# Nanobody substitutions against a Paenibacillus FeS cluster biogenesis domain-containing protein

Target sequence: MKLSVDKHAAELYIREMGLAAGDALRIFVRLGGCGSVQPGLSLGIMKEVPRDPGIEQVVEGVRFYMEKDNLWYLDNRDLYVRYDGSEDDVYFDVQ

Starting nanobody, numbered sequentially along the chain: QVQLVESGGGLVQPGRSLRLSCAASGYTISERRMAWYRQAPGKQRELVASITSRGVTKYADSVKGRFTISRDNGKNTVYLQMNSLKPEDTAVYYCNVVFQDYWGQGTQVTVSS

Predicted starting complex, target first:
Amino acid sequence: MKLSVDKHAAELYIREMGLAAGDALRIFVRLGGCGSVQPGLSLGIMKEVPRDPGIEQVVEGVRFYMEKDNLWYLDNRDLYVRYDGSEDDVYFDVQ
Amino acid sequence: QVQLVESGGGLVQPGRSLRLSCAASGYTISERRMAWYRQAPGKQRELVASITSRGVTKYADSVKGRFTISRDNGKNTVYLQMNSLKPEDTAVYYCNVVFQDYWGQGTQVTVSS
Repeated sequence: MKLSVDKHAAELYIREMGLAAGDALRIFVRLGGCGSVQPGLSLGIMKEVPRDPGIEQVVEGVRFYMEKDNLWYLDNRDLYVRYDGSEDDVYFDVQ
Repeated sequence: QVQLVESGGGLVQPGRSLRLSCAASGYTISERRMAWYRQAPGKQRELVASITSRGVTKYADSVKGRFTISRDNGKNTVYLQMNSLKPEDTAVYYCNVVFQDYWGQGTQVTVSS
């Protein structure tokens, strides 16, 4: 079970959120949305300092992570943060 | 100090048009993803339209073909052109910097015969 963040996705977040090296982005489980893993649930992202991270990756100086208490959402699969150039947008992909 | 100020709302009859403006001050929006949200009484705030810094737009299904989001970075302003207005478009419309917690005060749009 790993976290992999596309460089273009990371660059989008850095630009759009005004992030600096050393900042951290929490990927978290939220109610609603068109979730792919658990019905009625999806993933969100926010700037937040880690408390007890379970999986993480540093990309372009920014720490992307998911807290240990949210890892159940992945059902032992891998989390990818991907960039869609045609939509100029990011999306979560659990495989 | 960051301010987003919405304007252009009002009372209009069904089938008419309105153009909303969102002027930003204290913050440069040229490299930011901007959005319009709306909230009707008793409902959750919902995304209406968004525009990326590169000009890529997205729309809620309920407004596709009727609403157009645009930006004028030289005026630090985002617009929402609302055509063929329906009673279900009645809401307070809010401007937002998508990945920041910057919101305007909202502008009321009422569509009623």

All structures and binding outcomes here were computed, and none was measured experimentally.

## 1. E31G+T52H+K58Y

In the starting design, binder E31 grazed target R15 and E16, T52 hydrogen-bonded to target D88, and K58 lay against target E87 and formed a salt bridge with D89. E31G+T52H+K58Y appeared to impair predicted binding, and the mutant had no reliable docked position. Losing a small hydroxyl and a positive charge beside the acidic E87–D89 stretch was a plausible cause, though no substitution was isolated.

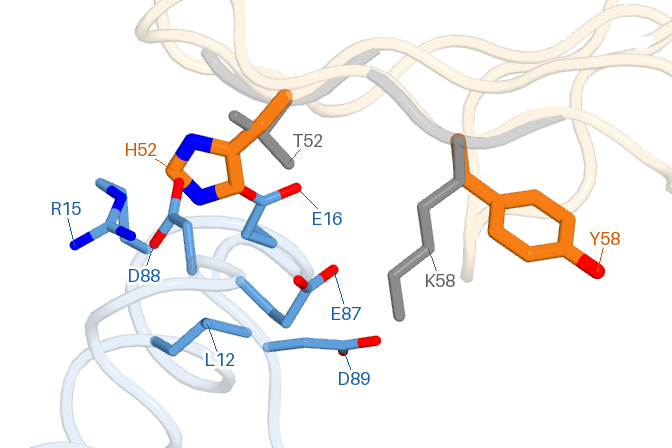
K58Y and T52H laid onto the earlier pose near target E87, D88 and D89, with old side chains gray, new ones orange and target residues blue. These views use one predicted model apiece and draw its polar contacts as dashes; the text counts only contacts that most of the models share.

## 2. R33L

R33, in the binder's CDR1, formed a salt bridge with target D89 and hydrogen bonds to E16 and the D88 backbone. After R33L, the binder was predicted to bind more loosely, and its placement became uncertain. Leucine probably lacked the charge and reach to engage these acidic residues.

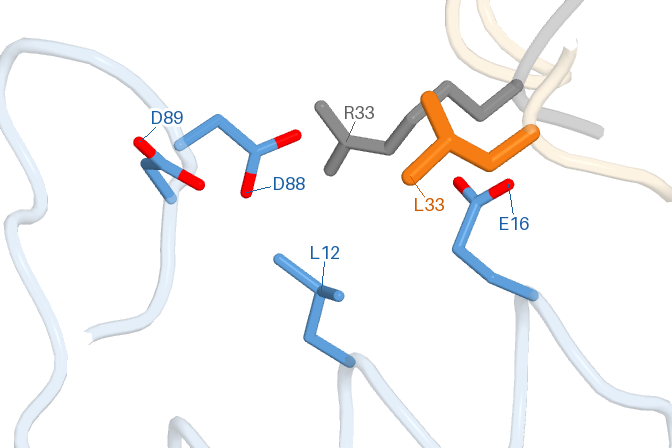
R33L beside target L12, E16, D88 and D89.

## 3. F99L

F99, in the binder's CDR3, rested against helical target residues L12, Y13, E16 and M17. Basically, F99L left predicted binding where it was, and it was not kept. Leucine lost L12 but held the others, suggesting that a smaller hydrophobic side chain could cover enough of this patch.

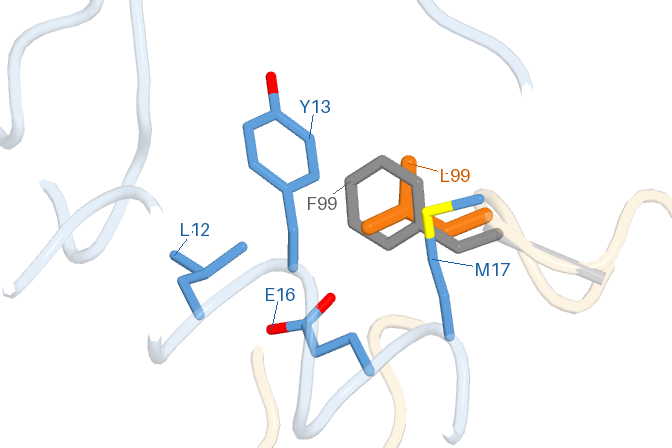
F99L beside target L12, Y13, E16 and M17.

## 4. F99K+Q100W

Next to binder F99 on that helical patch, Q100 hydrogen-bonded to the backbone of target M17. F99K+Q100W appeared to weaken modelled binding, leaving no dependable pose. A charge on a largely hydrophobic surface, or the replacement of glutamine's amide with a bulky ring, could have been responsible.

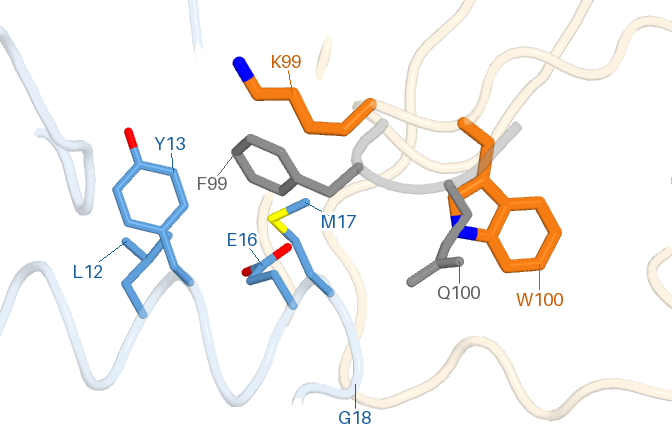
F99K and Q100W laid onto the earlier pose near target L12, Y13, E16, M17 and G18.

## 5. E31Q+S53A+F99S

Binder E31 and S53 only brushed target R15 and E16, while F99 covered the helical patch. After E31Q+S53A+F99S, the binder was expected to bind more loosely and could not be placed with confidence. Serine at 99 gave up the most obvious packing surface, but the other substitutions may have contributed.

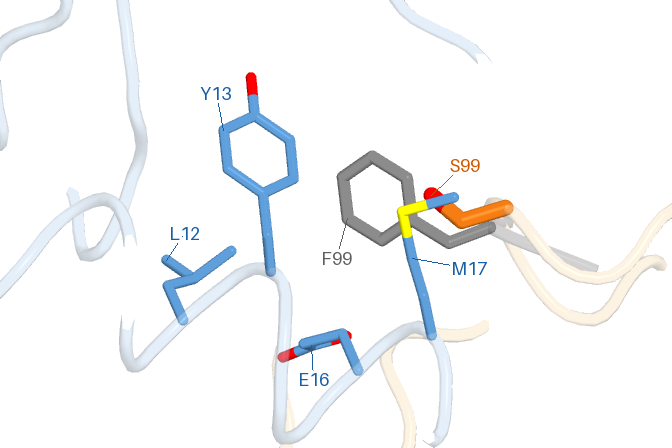
F99S laid onto the earlier pose near target L12, Y13, E16 and M17.

## 6. E31D+R32S+K58Y

Binder E31 sat at the fringe of the interface, R32 hydrogen-bonded to the target R15 backbone, and K58 paired with target D89. E31D+R32S+K58Y pushed predicted binding downward, with no trustworthy complex. The mutant removed positive charge facing a mostly acidic site, which may have mattered, although the individual effects remained unknown.

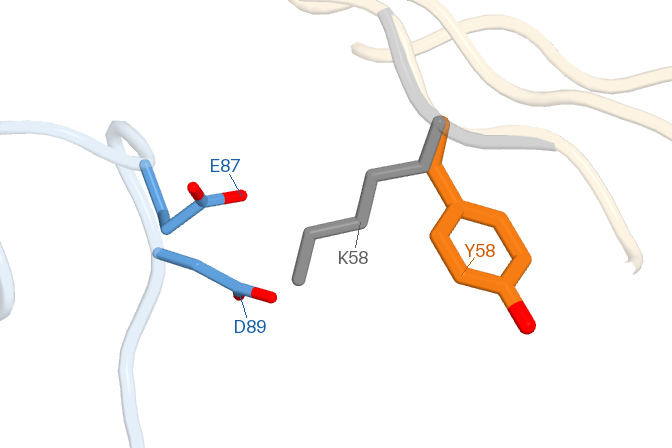
K58Y laid onto the earlier pose near target E87 and D89.

## 7. T52P+F99R

Binder T52 contacted target D88 through packing and a hydrogen bond, and F99 lay on the target helix. T52P+F99R appeared to impair computed binding, and the pose was unresolved. Proline offered D88 no hydrogen-bond donor, and arginine brought charge toward L12 and M17; either might have sufficed.

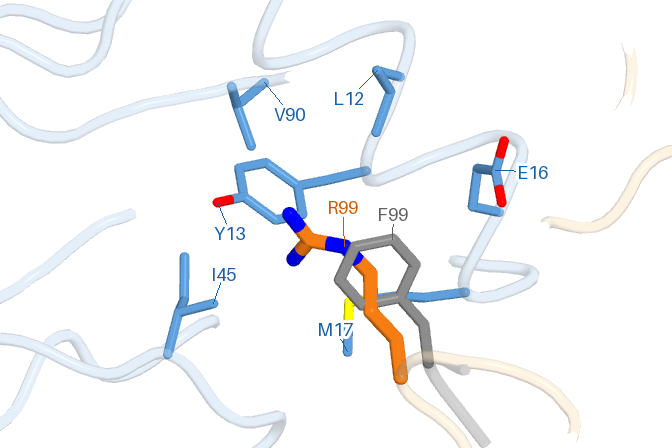
F99R laid onto the earlier pose near target L12, Y13, E16, M17, I45 and V90.

## 8. E31I+R33V

Binder E31 made only glancing contact, whereas R33 linked target E16, D88 and D89. After E31I+R33V, predicted binding was looser, with no settled position on the target. As R33L alone had done the same, losing the arginine was the likelier cause.

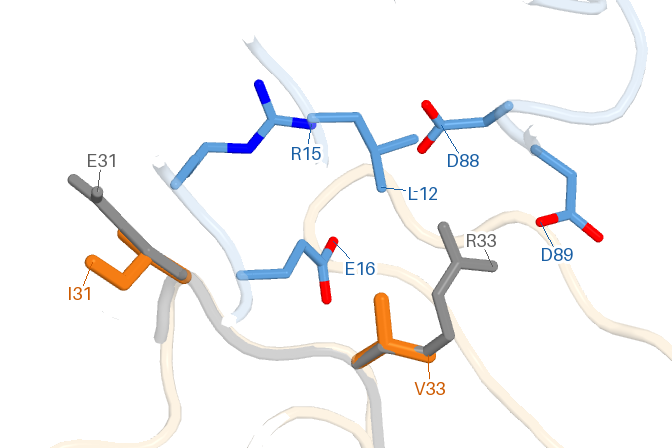
R33V and E31I laid onto the earlier pose near target R15, E16, D88 and D89.

## 9. E31Y+R33H+K58H

Binder R33 and K58 both formed salt bridges with target D89, while E31 skimmed R15 and E16. E31Y+R33H+K58H drove predicted binding down, and docking was again uncertain. Histidine is shorter and mostly neutral at physiological pH, so it probably replaced neither salt bridge. The tyrosine's effect could not be separated.

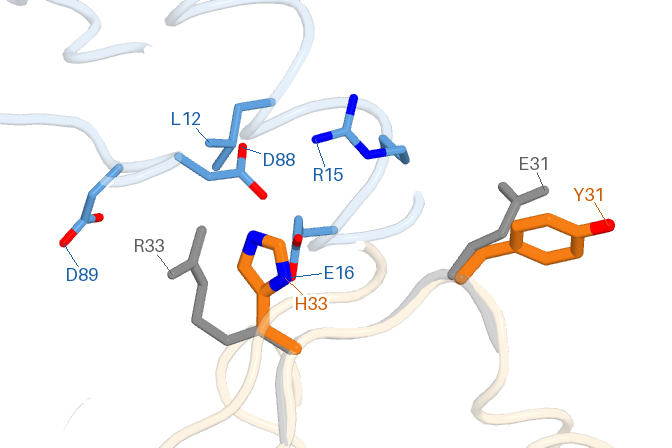
R33H and E31Y laid onto the earlier pose near target R15, E16, D88 and D89.

## 10. R32G

R32, in the binder's CDR1, hydrogen-bonded to the backbone of target R15. R32G appeared to improve predicted binding and became the running best. Glycine itself hardly reached target E16, but its neighbors rearranged. Binder R33 traded its backbone hydrogen bond to E16 for packing, and S53 gained a hydrogen bond to R15 and a backbone one to E16. Removing the long side chain may have let both loops settle against the helix.

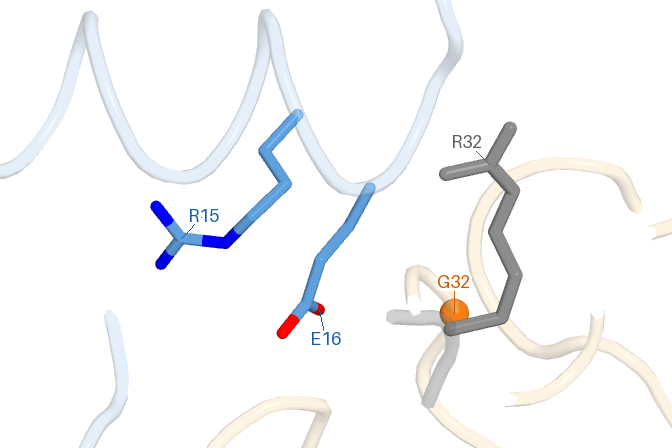
R32G beside target R15 and E16.

## 11. R54Q

In the running best, CDR2 residue R54 hydrogen-bonded to target Y83 and leaned against D88. After R54Q, the binder was expected to bind more loosely, so arginine stayed. Glutamine kept the D88 packing and gained a backbone hydrogen bond there, but the Y83 bond disappeared, as did binder S53's backbone bond to target E16. That disturbance of S53 may have been the cost.

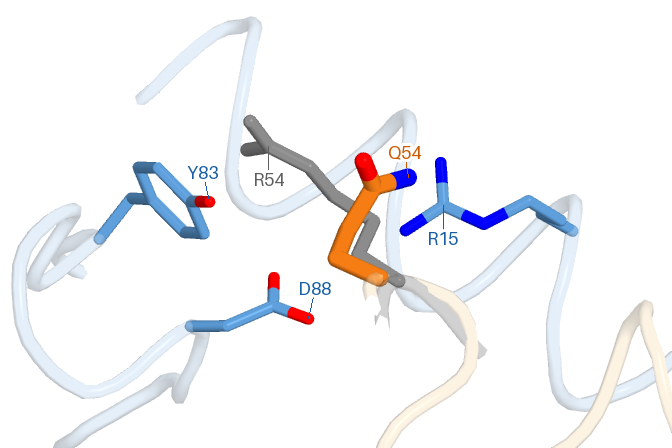
R54Q beside target R15, Y83 and D88.

## 12. Y27W

Y27, in the binder's CDR1, made slight contact with target E16. Basically, Y27W lowered predicted binding, and it was dropped. Tryptophan pressed against E16 and binder R54 gained a backbone hydrogen bond to target D88, but S53 again lost its backbone bond to E16. The larger ring may have shifted the binder away from a better fit.

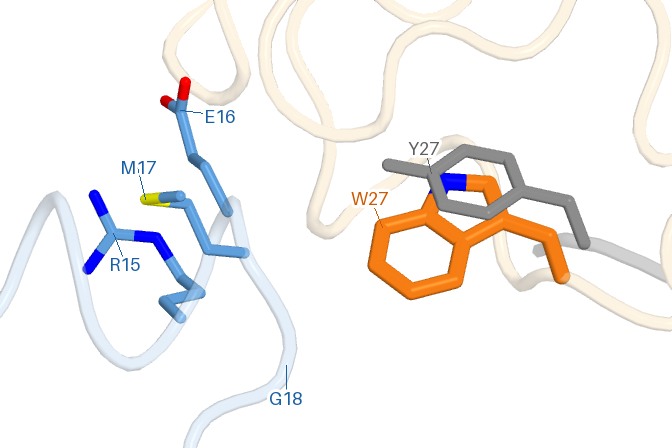
Y27W beside target R15, E16, M17 and G18.

## 13. V56A

V56, in the binder's CDR2, rested on target E87 and D88. V56A appeared to have little effect on predicted binding and was not carried forward. Alanine only grazed those residues, and binder F99 lost contact with target L12. Valine's packing therefore seemed to contribute little.

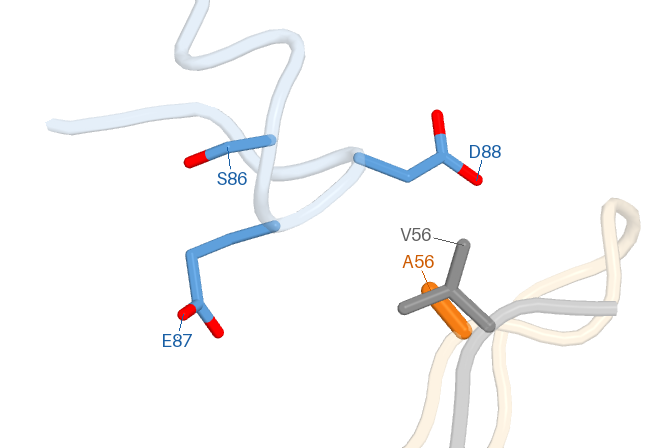
V56A beside target S86, E87 and D88.

## 14. R33M

In the running best, binder R33 formed salt bridges with target E16 and D89 and hydrogen-bonded to the D88 backbone. After R33M, the binder was predicted to bind far more loosely and had no credible pose. Methionine is long and flexible but uncharged. Together with the leucine, valine and histidine mutants, this pointed to a need for arginine's charged, hydrogen-bonding tip.

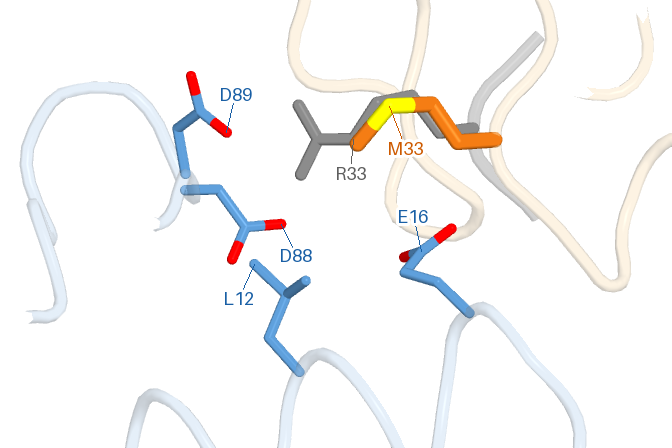
R33M beside target L12, E16, D88 and D89.

## 15. T52S+R54L

Binder T52 and R54 both lay against target D88, with T52 hydrogen-bonded to it and R54 to Y83. T52S+R54L pushed predicted binding upward and became the running best. Serine preserved threonine's contacts. Leucine gave up the Y83 bond but nestled against target R15 and D88, and binder S53 also gained packing with R15. A closer fit to R15 may have helped, though neither substitution could be credited alone. The Y83 bond was evidently dispensable.

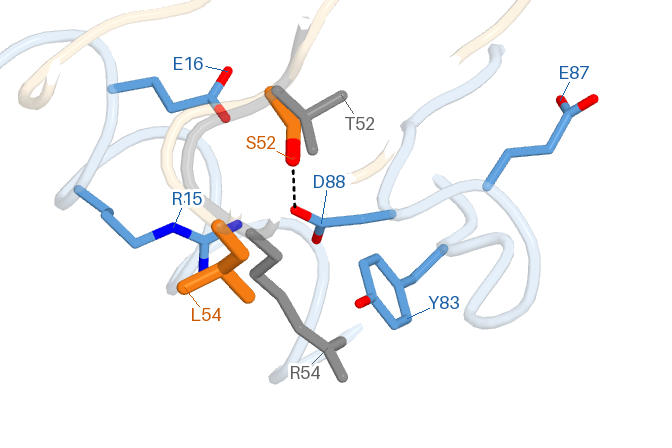
R54L and T52S beside target R15, E16, Y83, E87 and D88.

## 16. L54R+T57A+F99W

Binder L54 touched target R15 and D88, T57 had no lasting target contact, and F99 covered target L12, Y13, E16 and M17. L54R+T57A+F99W appeared to improve modelled binding and became the running best. Tryptophan kept phenylalanine's contacts, reached strand residues I45 and V90, and hydrogen-bonded to E16. Binder R33 added packing against target D89. The restored R54 lay against R15 despite their like charges, and A57 stayed out of contact. The larger ring was the most plausible source of the gain, but it was not tested alone.

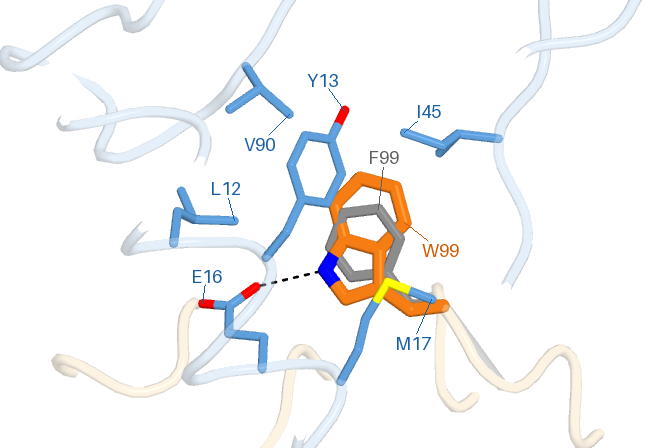
F99W beside target L12, Y13, E16, M17, I45 and V90.

## 17. G32M

Binder G32 had only marginal contact with target E16. After G32M, the binder was predicted to bind more loosely, and glycine was retained. Methionine merely brushed target R15 and E16, while binder R33 lost its packing with D89 and W99 lost L12 and V90. As with the original arginine, a long side chain here seemed to hinder the fit elsewhere.

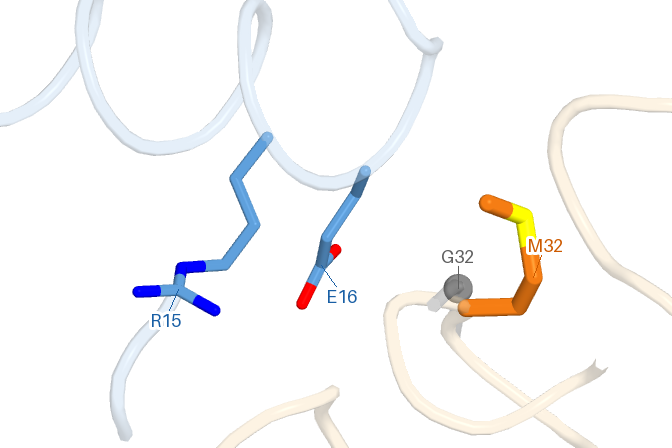
G32M beside target R15 and E16.

## The best design and what this target favors

The best design came from mutant 16 and differed from the start by R32G+T52S+T57A+F99W. Its predicted binding was far better, and its modelled interface was confident.

Final sequence: QVQLVESGGGLVQPGRSLRLSCAASGYTISEGRMAWYRQAPGKQRELVASISSRGVAKYADSVKGRFTISRDNGKNTVYLQMNSLKPEDTAVYYCNVVWQDYWGQGTQVTVSS

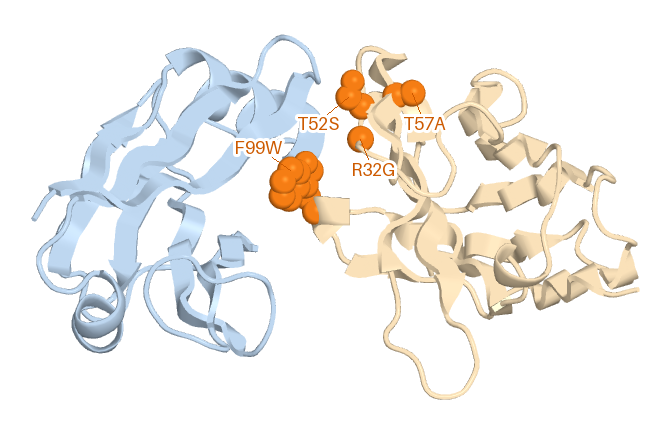
The final complex, with the target pale blue, the binder pale orange and side chains that differ from the start as orange spheres.

The predictions favored a binder spanning the target's L12–M17 helix and acidic E87–D89 stretch. Arginine at binder position 33 had the clearest support, bridging target E16 and D89. Position 99 suited a hydrophobic side chain, with tryptophan reaching furthest, to target I45 and V90. Glycine at 32 did better than arginine or methionine.

In CDR2, the favored designs kept a small hydroxyl at 52 for target D88, serine at 53 for R15 and E16, and lysine at 58 for E87 and D89. Binder Q100 finished hydrogen-bonded to the target E16 backbone. These positions were only ever changed in combination, so their requirements were less certain. Position 54 accommodated arginine or leucine, and 56 tolerated alanine.

The predictions argued against replacing binder R33, long side chains at 32, tryptophan at 27 and glutamine at 54. Combinations that put a charged or small polar residue at 99, or removed K58, also fared poorly.